Nanobody mutations at the surface of a bacterial RNA-binding protein

The target was a putative RNA-binding protein from bacteria, possibly a single domain of it. The site combined a helical face with neighbouring loops, including a basic stretch near the C-terminus.

Target sequence: MTQRKPLSPTQRKHLKGLAHALKPMVMVGKEGVTESVVTAADEVLATQELIKVRFQEFKEQRNELSEELAERANAHLVGIIGHMATLYRPHANPDKRKIRLPKA

Starting nanobody: QVQLVESGGGLVQSGDSLRLSCTASGRISDFVAVGWYRQAPGKRRELVADIFSNGDTYYADSVKGRFTISRDNTKDTVYLQMNSLKPEDTAVYYCNARESGTLDPYWGKGTQVTVSS

This is the structural model for those sequences.
Amino acid sequence: MTQRKPLSPTQRKHLKGLAHALKPMVMVGKEGVTESVVTAADEVLATQELIKVRFQEFKEQRNELSEELAERANAHLVGIIGHMATLYRPHANPDKRKIRLPKA
Amino acid sequence: QVQLVESGGGLVQSGDSLRLSCTASGRISDFVAVGWYRQAPGKRRELVADIFSNGDTYYADSVKGRFTISRDNTKDTVYLQMNSLKPEDTAVYYCNARESGTLDPYWGKGTQVTVSS
Repeated sequence: MTQRKPLSPTQRKHLKGLAHALKPMVMVGKEGVTESVVTAADEVLATQELIKVRFQEFKEQRNELSEELAERANAHLVGIIGHMATLYRPHANPDKRKIRLPKA
Repeated sequence: QVQLVESGGGLVQSGDSLRLSCTASGRISDFVAVGWYRQAPGKRRELVADIFSNGDTYYADSVKGRFTISRDNTKDTVYLQMNSLKPEDTAVYYCNARESGTLDPYWGKGTQVTVSS
């Protein structure tokens, strides 16, 4: 089981503020959350820490697929708005992090 | 490429006010977030306040009700009005801006705020 410290409501709100103007960097097409999608998400999370994922389809399953993608990419699911899911994964080394979250 | 220049720091007494300014060499509207961090001696740099491009704001609990962040896009400047200053507000205050899209951080060189009792 992955042991990630949960995001506080304050931290989620701050991440949503940062994310509101992001463009999607990962697209999930009709094939769903494939290994290729997971690899793409992992690569962009490693450099950006906070990304948006656009679902081209899966209106009804989008929550479940977003949770699956977040889990497989070892990332937090920050939120889902429309066709977009926001994922967050801080750099493992705190000194290299781009985003400095508020205290919980 | 973008430079942030802070000003307005100084030495004041407990209970006083100061206004910090952060002026960008480029358009402040190109950033999704512009805000202030502070670092006291022996402590990690901490987020104090942010203003987001959609107008939302964030304040650390320790400064809520005392500090106000605002933005003037015509001057490419973000302000931090600091009222009711306390000795624990003593720190170097850094302006930070995050580019839209990439979230790449840009930092100013900092301005010292010292609050004596």

Residues are numbered sequentially along each chain, without an antibody numbering scheme. At the start, the binder's CDR1 and CDR2 faced the target helix carrying His14, Gly17 and Leu18. CDR3 reached target Leu22, Leu50 and Lys98, while the framework met target Arg100, Pro102 and Lys103. All structures and outcomes here were computed, and none was confirmed by experiment.

1. V32I+Y58P sharply decreased predicted affinity relative to the starting design. In the binder, Val32 of CDR1 had rested against target Leu18, and Tyr58 of CDR2 against target His14 and Pro102. The variant could not be placed reliably. Proline removes the aromatic ring and restricts the backbone, while isoleucine adds bulk, so either could have been responsible.

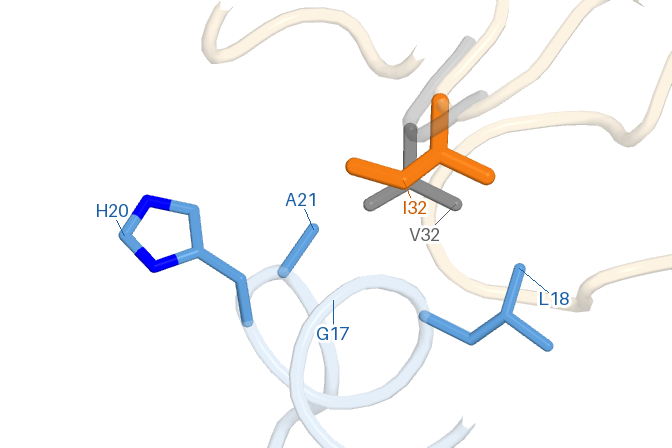
V32I beside target Gly17, Leu18, His20 and Ala21, with the old side chain gray, the new one orange and target residues blue. The close-ups each come from a single predicted structure, whose polar contacts are dashed; the text counts only contacts that most of the models share.

2. R98E, in CDR3, ranked far worse than the start. Binder Arg98 had hydrogen-bonded to the backbone of target Lys98, and no dependable pose emerged with glutamate. An acid might seem suited to this basic loop, but it cannot donate that bond and may have brought its charge too near hydrophobic target Leu18.

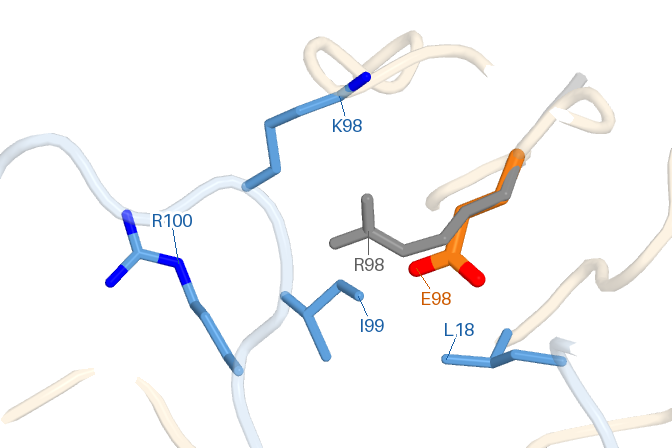
R98E laid onto the earlier pose, near target Leu18, Lys98, Ile99 and Arg100.

3. A33D+F52L was strongly disfavored by the calculation. Binder Ala33 in CDR1 had grazed target Leu18, and Phe52 in CDR2 had covered target His14, Gly17 and Leu18. The new contacts were uncertain. A carboxylate near leucine may have been costly to shield from water, though the simultaneous loss of the ring prevented a clean attribution.

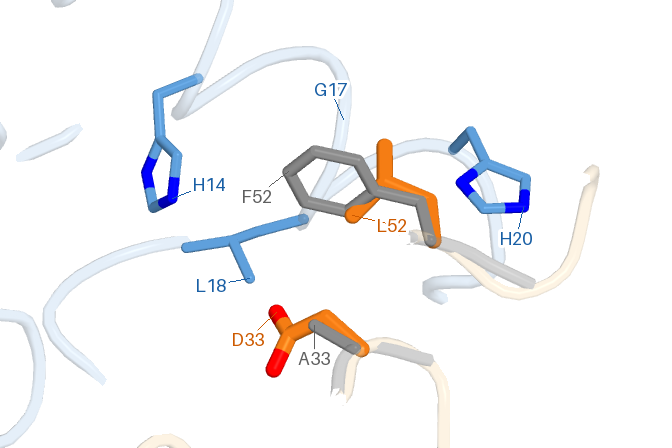
A33D+F52L overlaid on the earlier pose, with target His14, Gly17, Leu18 and His20.

4. With D50N+G101D, the modelled interface deteriorated badly. Binder Asp50 in CDR2 had formed a hydrogen bond to target His14, while Gly101 in CDR3 lay just within reach of target Leu22. No convincing arrangement remained. The neutral amide may have been a poorer partner for histidine, or aspartate may have suited the loop less well than glycine.

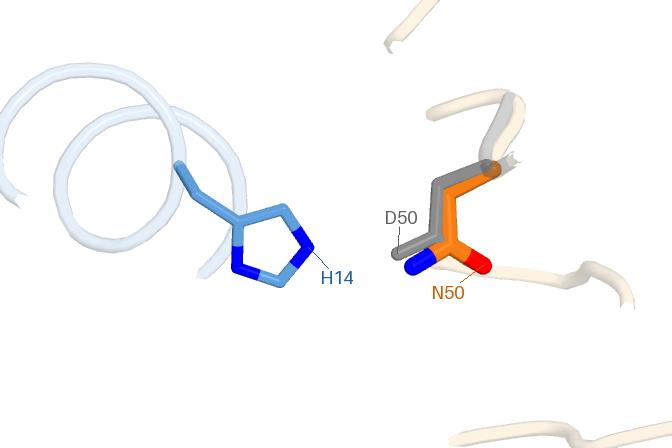
D50N superimposed on the earlier pose, beside target His14.

5. F52L+R98L increased predicted affinity and became the running best. Binder Leu52 kept only Gly17 of the target residues that phenylalanine had covered. Binder Leu98 exchanged arginine's hydrogen bond for a nonpolar contact with target Leu18. Elsewhere, binder Asp50 settled against target His14 and Leu103 reached target Ile99, while Leu47 left target His14 and Ser53 and Asn54 left target His20. Better hydrophobic packing around CDR3 may have outweighed those losses, but neither mutation was tested alone.

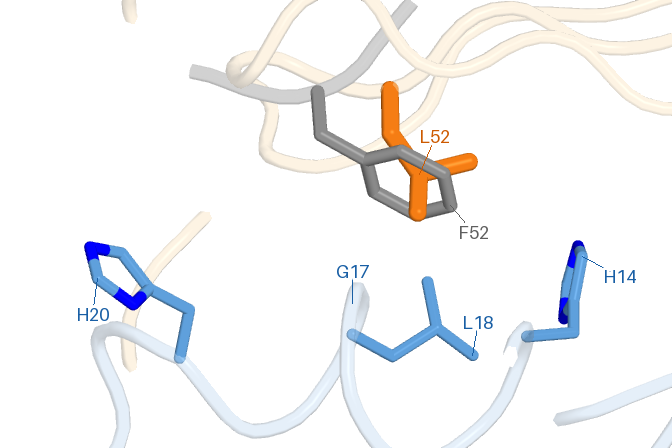
F52L with target His14, Gly17, Leu18 and His20.

6. V32I+A33E was predicted to weaken binding greatly against the new running best. Both original CDR1 residues had touched target Leu18, alanine only faintly, and the variant had no trustworthy pose. As with A33D, an acid replaced a small side chain beside a nonpolar patch, although crowding by isoleucine was also plausible.

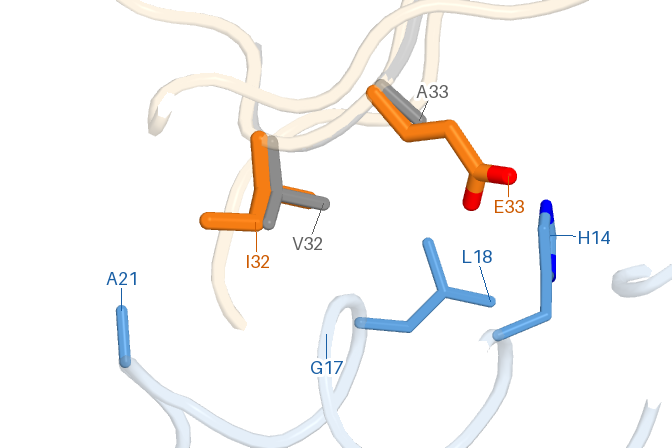
V32I+A33E laid onto the earlier pose, near target His14, Gly17, Leu18 and Ala21.

7. Y58S ranked worse. In the running best, binder Tyr58 lay against target Thr10 and His14 and hydrogen-bonded to the His14 backbone. Serine only brushed His14, and the nanobody shifted, suggesting that a large side chain here helped seat CDR2 on the helix.

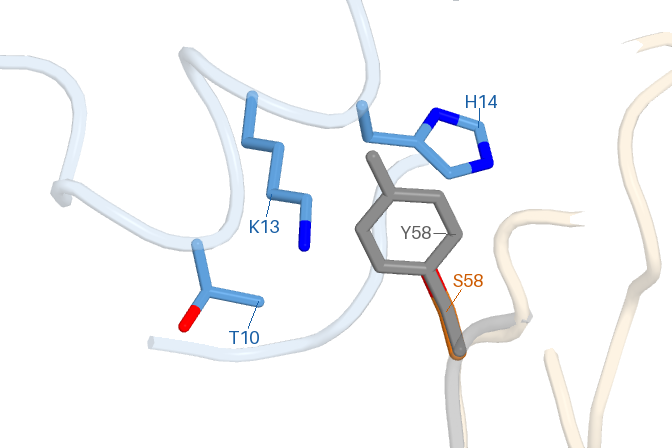
Y58S beside target Thr10, Lys13 and His14.

8. Y58F improved the modelled interface and was carried forward. Binder Phe58 gave up the backbone hydrogen bond but kept target Thr10 and His14 and added Lys13, although framework Trp107 lost contact with target Arg100. The ring apparently mattered more than the hydroxyl, whose bond may not have repaid the cost of leaving water. Lysine's long hydrocarbon stem can also offer a ring a useful surface.

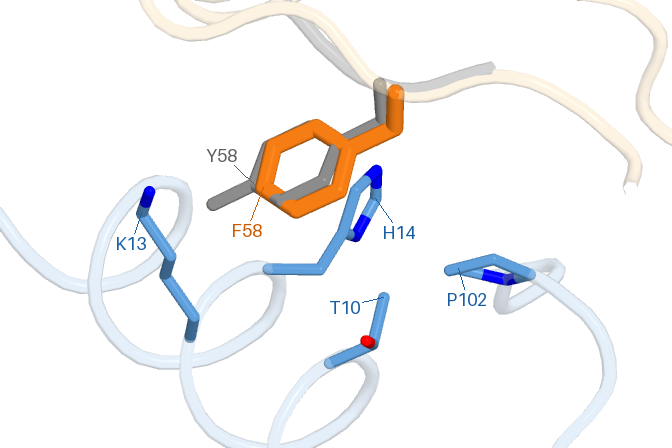
Y58F with target Thr10, Lys13, His14 and Pro102.

9. L103P+P105R produced a large decrease in predicted affinity. In CDR3, Leu103 had nestled among target Leu18, Leu22 and Leu50, and Pro105 had skimmed target Lys98. The variant's placement was unreliable. Moving a proline probably reshaped the loop while removing a hydrophobic anchor, and arginine may have been repelled by the basic target loop.

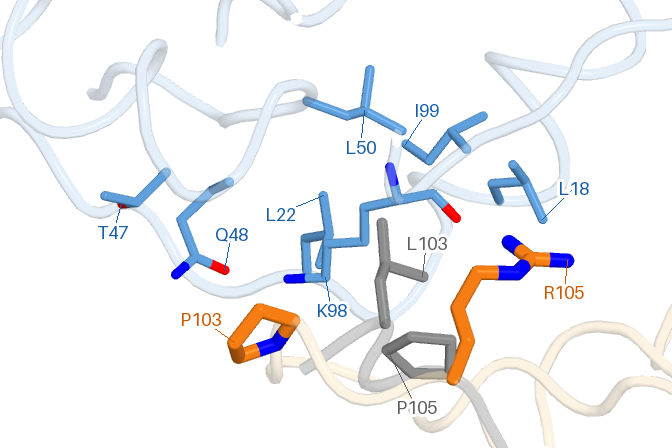
L103P+P105R overlaid on the earlier pose, near target Leu18, Leu22, Leu50 and Lys98.

10. L52N+F58N was heavily disfavored by the calculation. Binder Leu52 had covered target Gly17, and Phe58 had spanned target Thr10, Lys13 and His14. With small polar amides at both positions, no credible pose was found, plausibly because CDR2 had lost much of its nonpolar face.

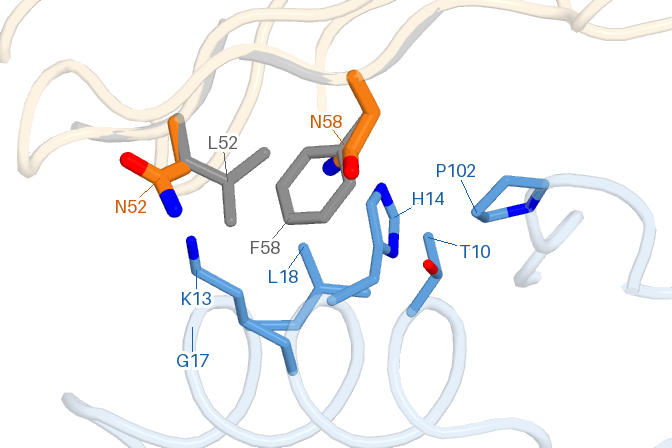
L52N+F58N superimposed on the earlier pose, with target Thr10, Lys13, His14 and Gly17.

11. G101E+L103F was predicted to strengthen binding, and both mutations joined the running best. Binder Glu101 leaned on target Leu22, where glycine had scarcely reached Ala21 and Leu22. Binder Phe103 retained target Leu18, Leu22 and Leu50 and extended to Lys98 and Ile99. Binder Trp107 regained target Arg100, while Leu98 eased away from target Leu18. The larger ring may have filled the hydrophobic patch better, but its share could not be separated from glutamate's.

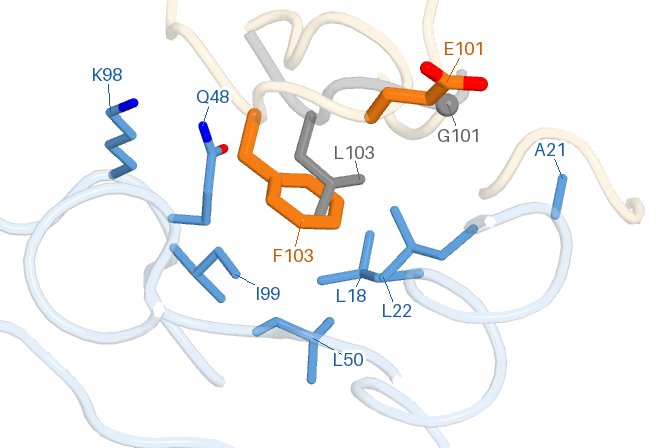
G101E+L103F among target Leu18, Ala21, Leu22, Leu50, Lys98 and Ile99.

12. F58Y+L98R, which restored two starting residues, ranked far worse. Binder Tyr58 hydrogen-bonded to the backbone of target Lys13 but lost Thr10. Binder Arg98, like the leucine it replaced, made only glancing contacts and did not recover its original bond. Although Leu52 touched more of the target helix, framework Tyr37 lost its hydrogen bond to the target Arg100 backbone and Glu46 its salt bridge to target Lys103. The penalty may thus have spread beyond the mutated positions.

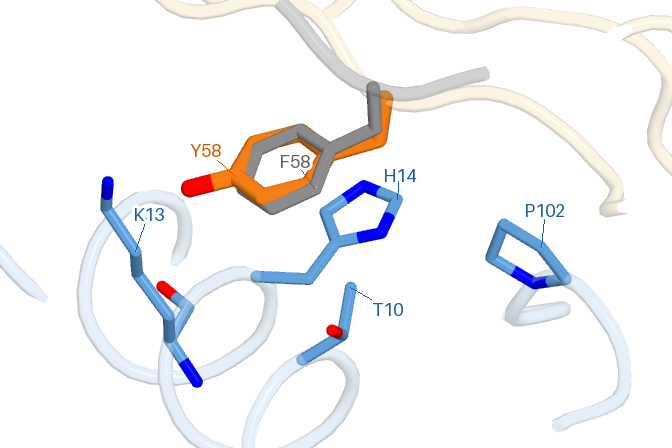
F58Y beside target Thr10, Lys13, His14 and Pro102.

13. F58Q made the modelled interface deteriorate markedly. Binder Gln58 hydrogen-bonded to target His14 and touched Pro102, but left Thr10 and Lys13. The salt bridge from binder Glu46 to target Lys103 also disappeared, as did the close fit of binder Asp50 against His14. A new hydrogen bond was apparently a poor substitute for the ring.

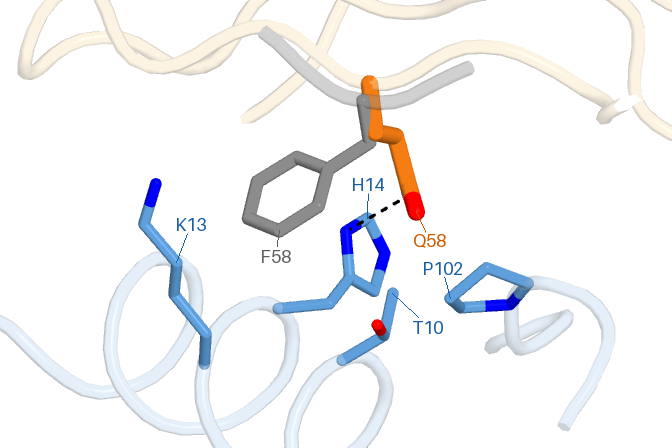
F58Q near target Thr10, Lys13, His14 and Pro102.

14. With F58L, predicted affinity decreased. Binder Leu58 held on to target Thr10 and His14 but traded Lys13 for Pro102. The penalty was smaller than with glutamine, which suggested that nonpolar character helped and that phenylalanine's broad, flat shape added something further.

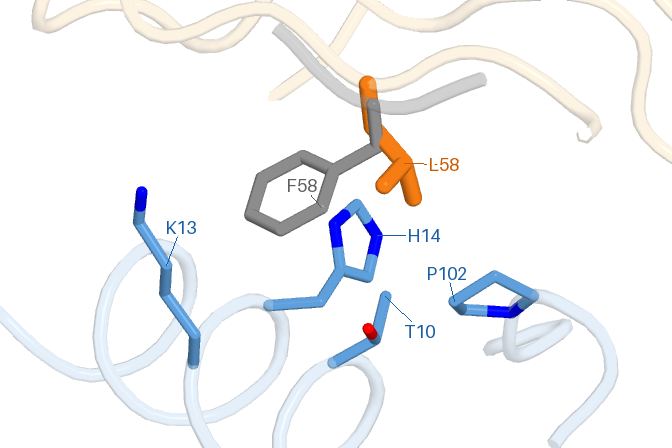
F58L with target Thr10, Lys13, His14 and Pro102.

15. L98Q+F103L was disfavored by the calculation. Binder Gln98 bonded to the backbone of target Lys98, which leucine had only grazed. Binder Leu103 kept the target's leucine patch and Ile99 but lost Lys98, and Glu101 slipped off target Leu22. Reduced CDR3 packing may have cost more than the hydrogen bond returned.

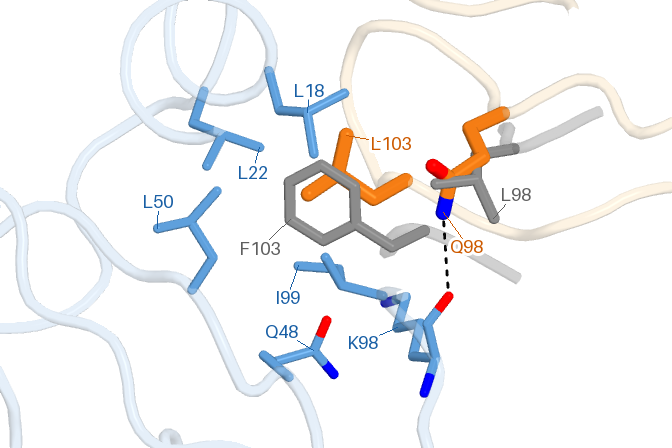
L98Q+F103L among target Leu18, Leu22, Leu50, Lys98 and Ile99.

16. D50Q+F58Y was predicted to weaken binding substantially. Binder Gln50 still hydrogen-bonded to target His14 but no longer sat snugly against it, and Tyr58 retained His14 while losing Thr10 and Lys13. Binder Tyr37 lost its bond to target Arg100, and Glu101 its contact with target Leu22. Two longer side chains around the same histidine may have disturbed the fit.

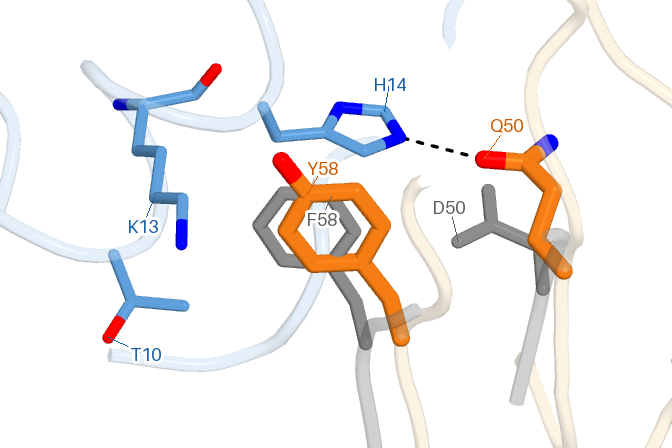
D50Q+F58Y beside target Thr10, Lys13 and His14.

17. L52F+F58Y ranked worse than the running best. Binder Phe52 regained target His14 and Leu18, and other earlier contacts returned, including binder Asn54 with target His20. Binder Tyr58, however, exchanged target Lys13 for Pro102, and Asp50 loosened against His14. With gains as well as losses, the contacts did not clearly explain the result, though it agreed with the earlier preference for Phe58.

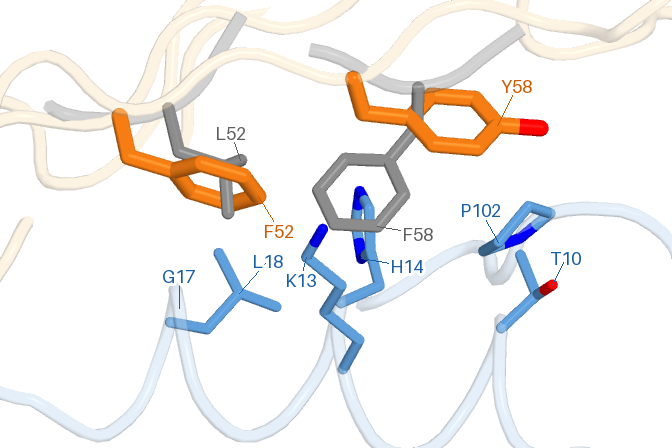
L52F+F58Y with target Thr10, Lys13, His14, Gly17, Leu18 and Pro102.

The best design overall was variant 11, carrying F52L+Y58F+R98L+G101E+L103F. It ranked far better than the start, and its interface was predicted with confidence.

Final nanobody: QVQLVESGGGLVQSGDSLRLSCTASGRISDFVAVGWYRQAPGKRRELVADILSNGDTFYADSVKGRFTISRDNTKDTVYLQMNSLKPEDTAVYYCNALESETFDPYWGKGTQVTVSS

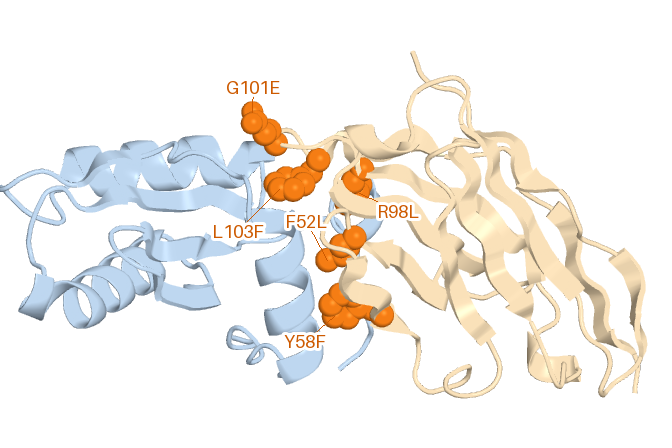
The final complex, with the target pale blue, the binder pale orange and side chains that differ from the start as orange spheres.

The predictions favored a binder with nonpolar anchors on both the target helix and the adjoining leucine patch. The clearest case was binder position 58, where phenylalanine against target Thr10, Lys13 and His14 outranked tyrosine, leucine and glutamine in single mutations. At binder position 103, a large hydrophobic side chain covered target Leu18, Leu22, Leu50 and Ile99. Phe103 was favored together with Glu101, and Leu52 together with Leu98, so their individual contributions remained unresolved.

Polar contacts surrounded these anchors in the final model. Binder Asp50 hydrogen-bonded to target His14, Tyr37 to the target Arg100 backbone, and the Thr102 backbone to target Lys98. Binder Arg44, Glu46 and Asp104 formed salt bridges with target Asp95, Lys103 and Lys98, respectively.

The calculation disfavored small or polar residues at binder position 58 and glutamate at 98. On the weaker evidence of paired mutations, it also argued against isoleucine at 32, acids at 33, amides at 50 or 52, and proline at 103 with arginine at 105. At binder positions 58 and 98, the favored designs kept nonpolar side chains even when a polar alternative offered a hydrogen bond.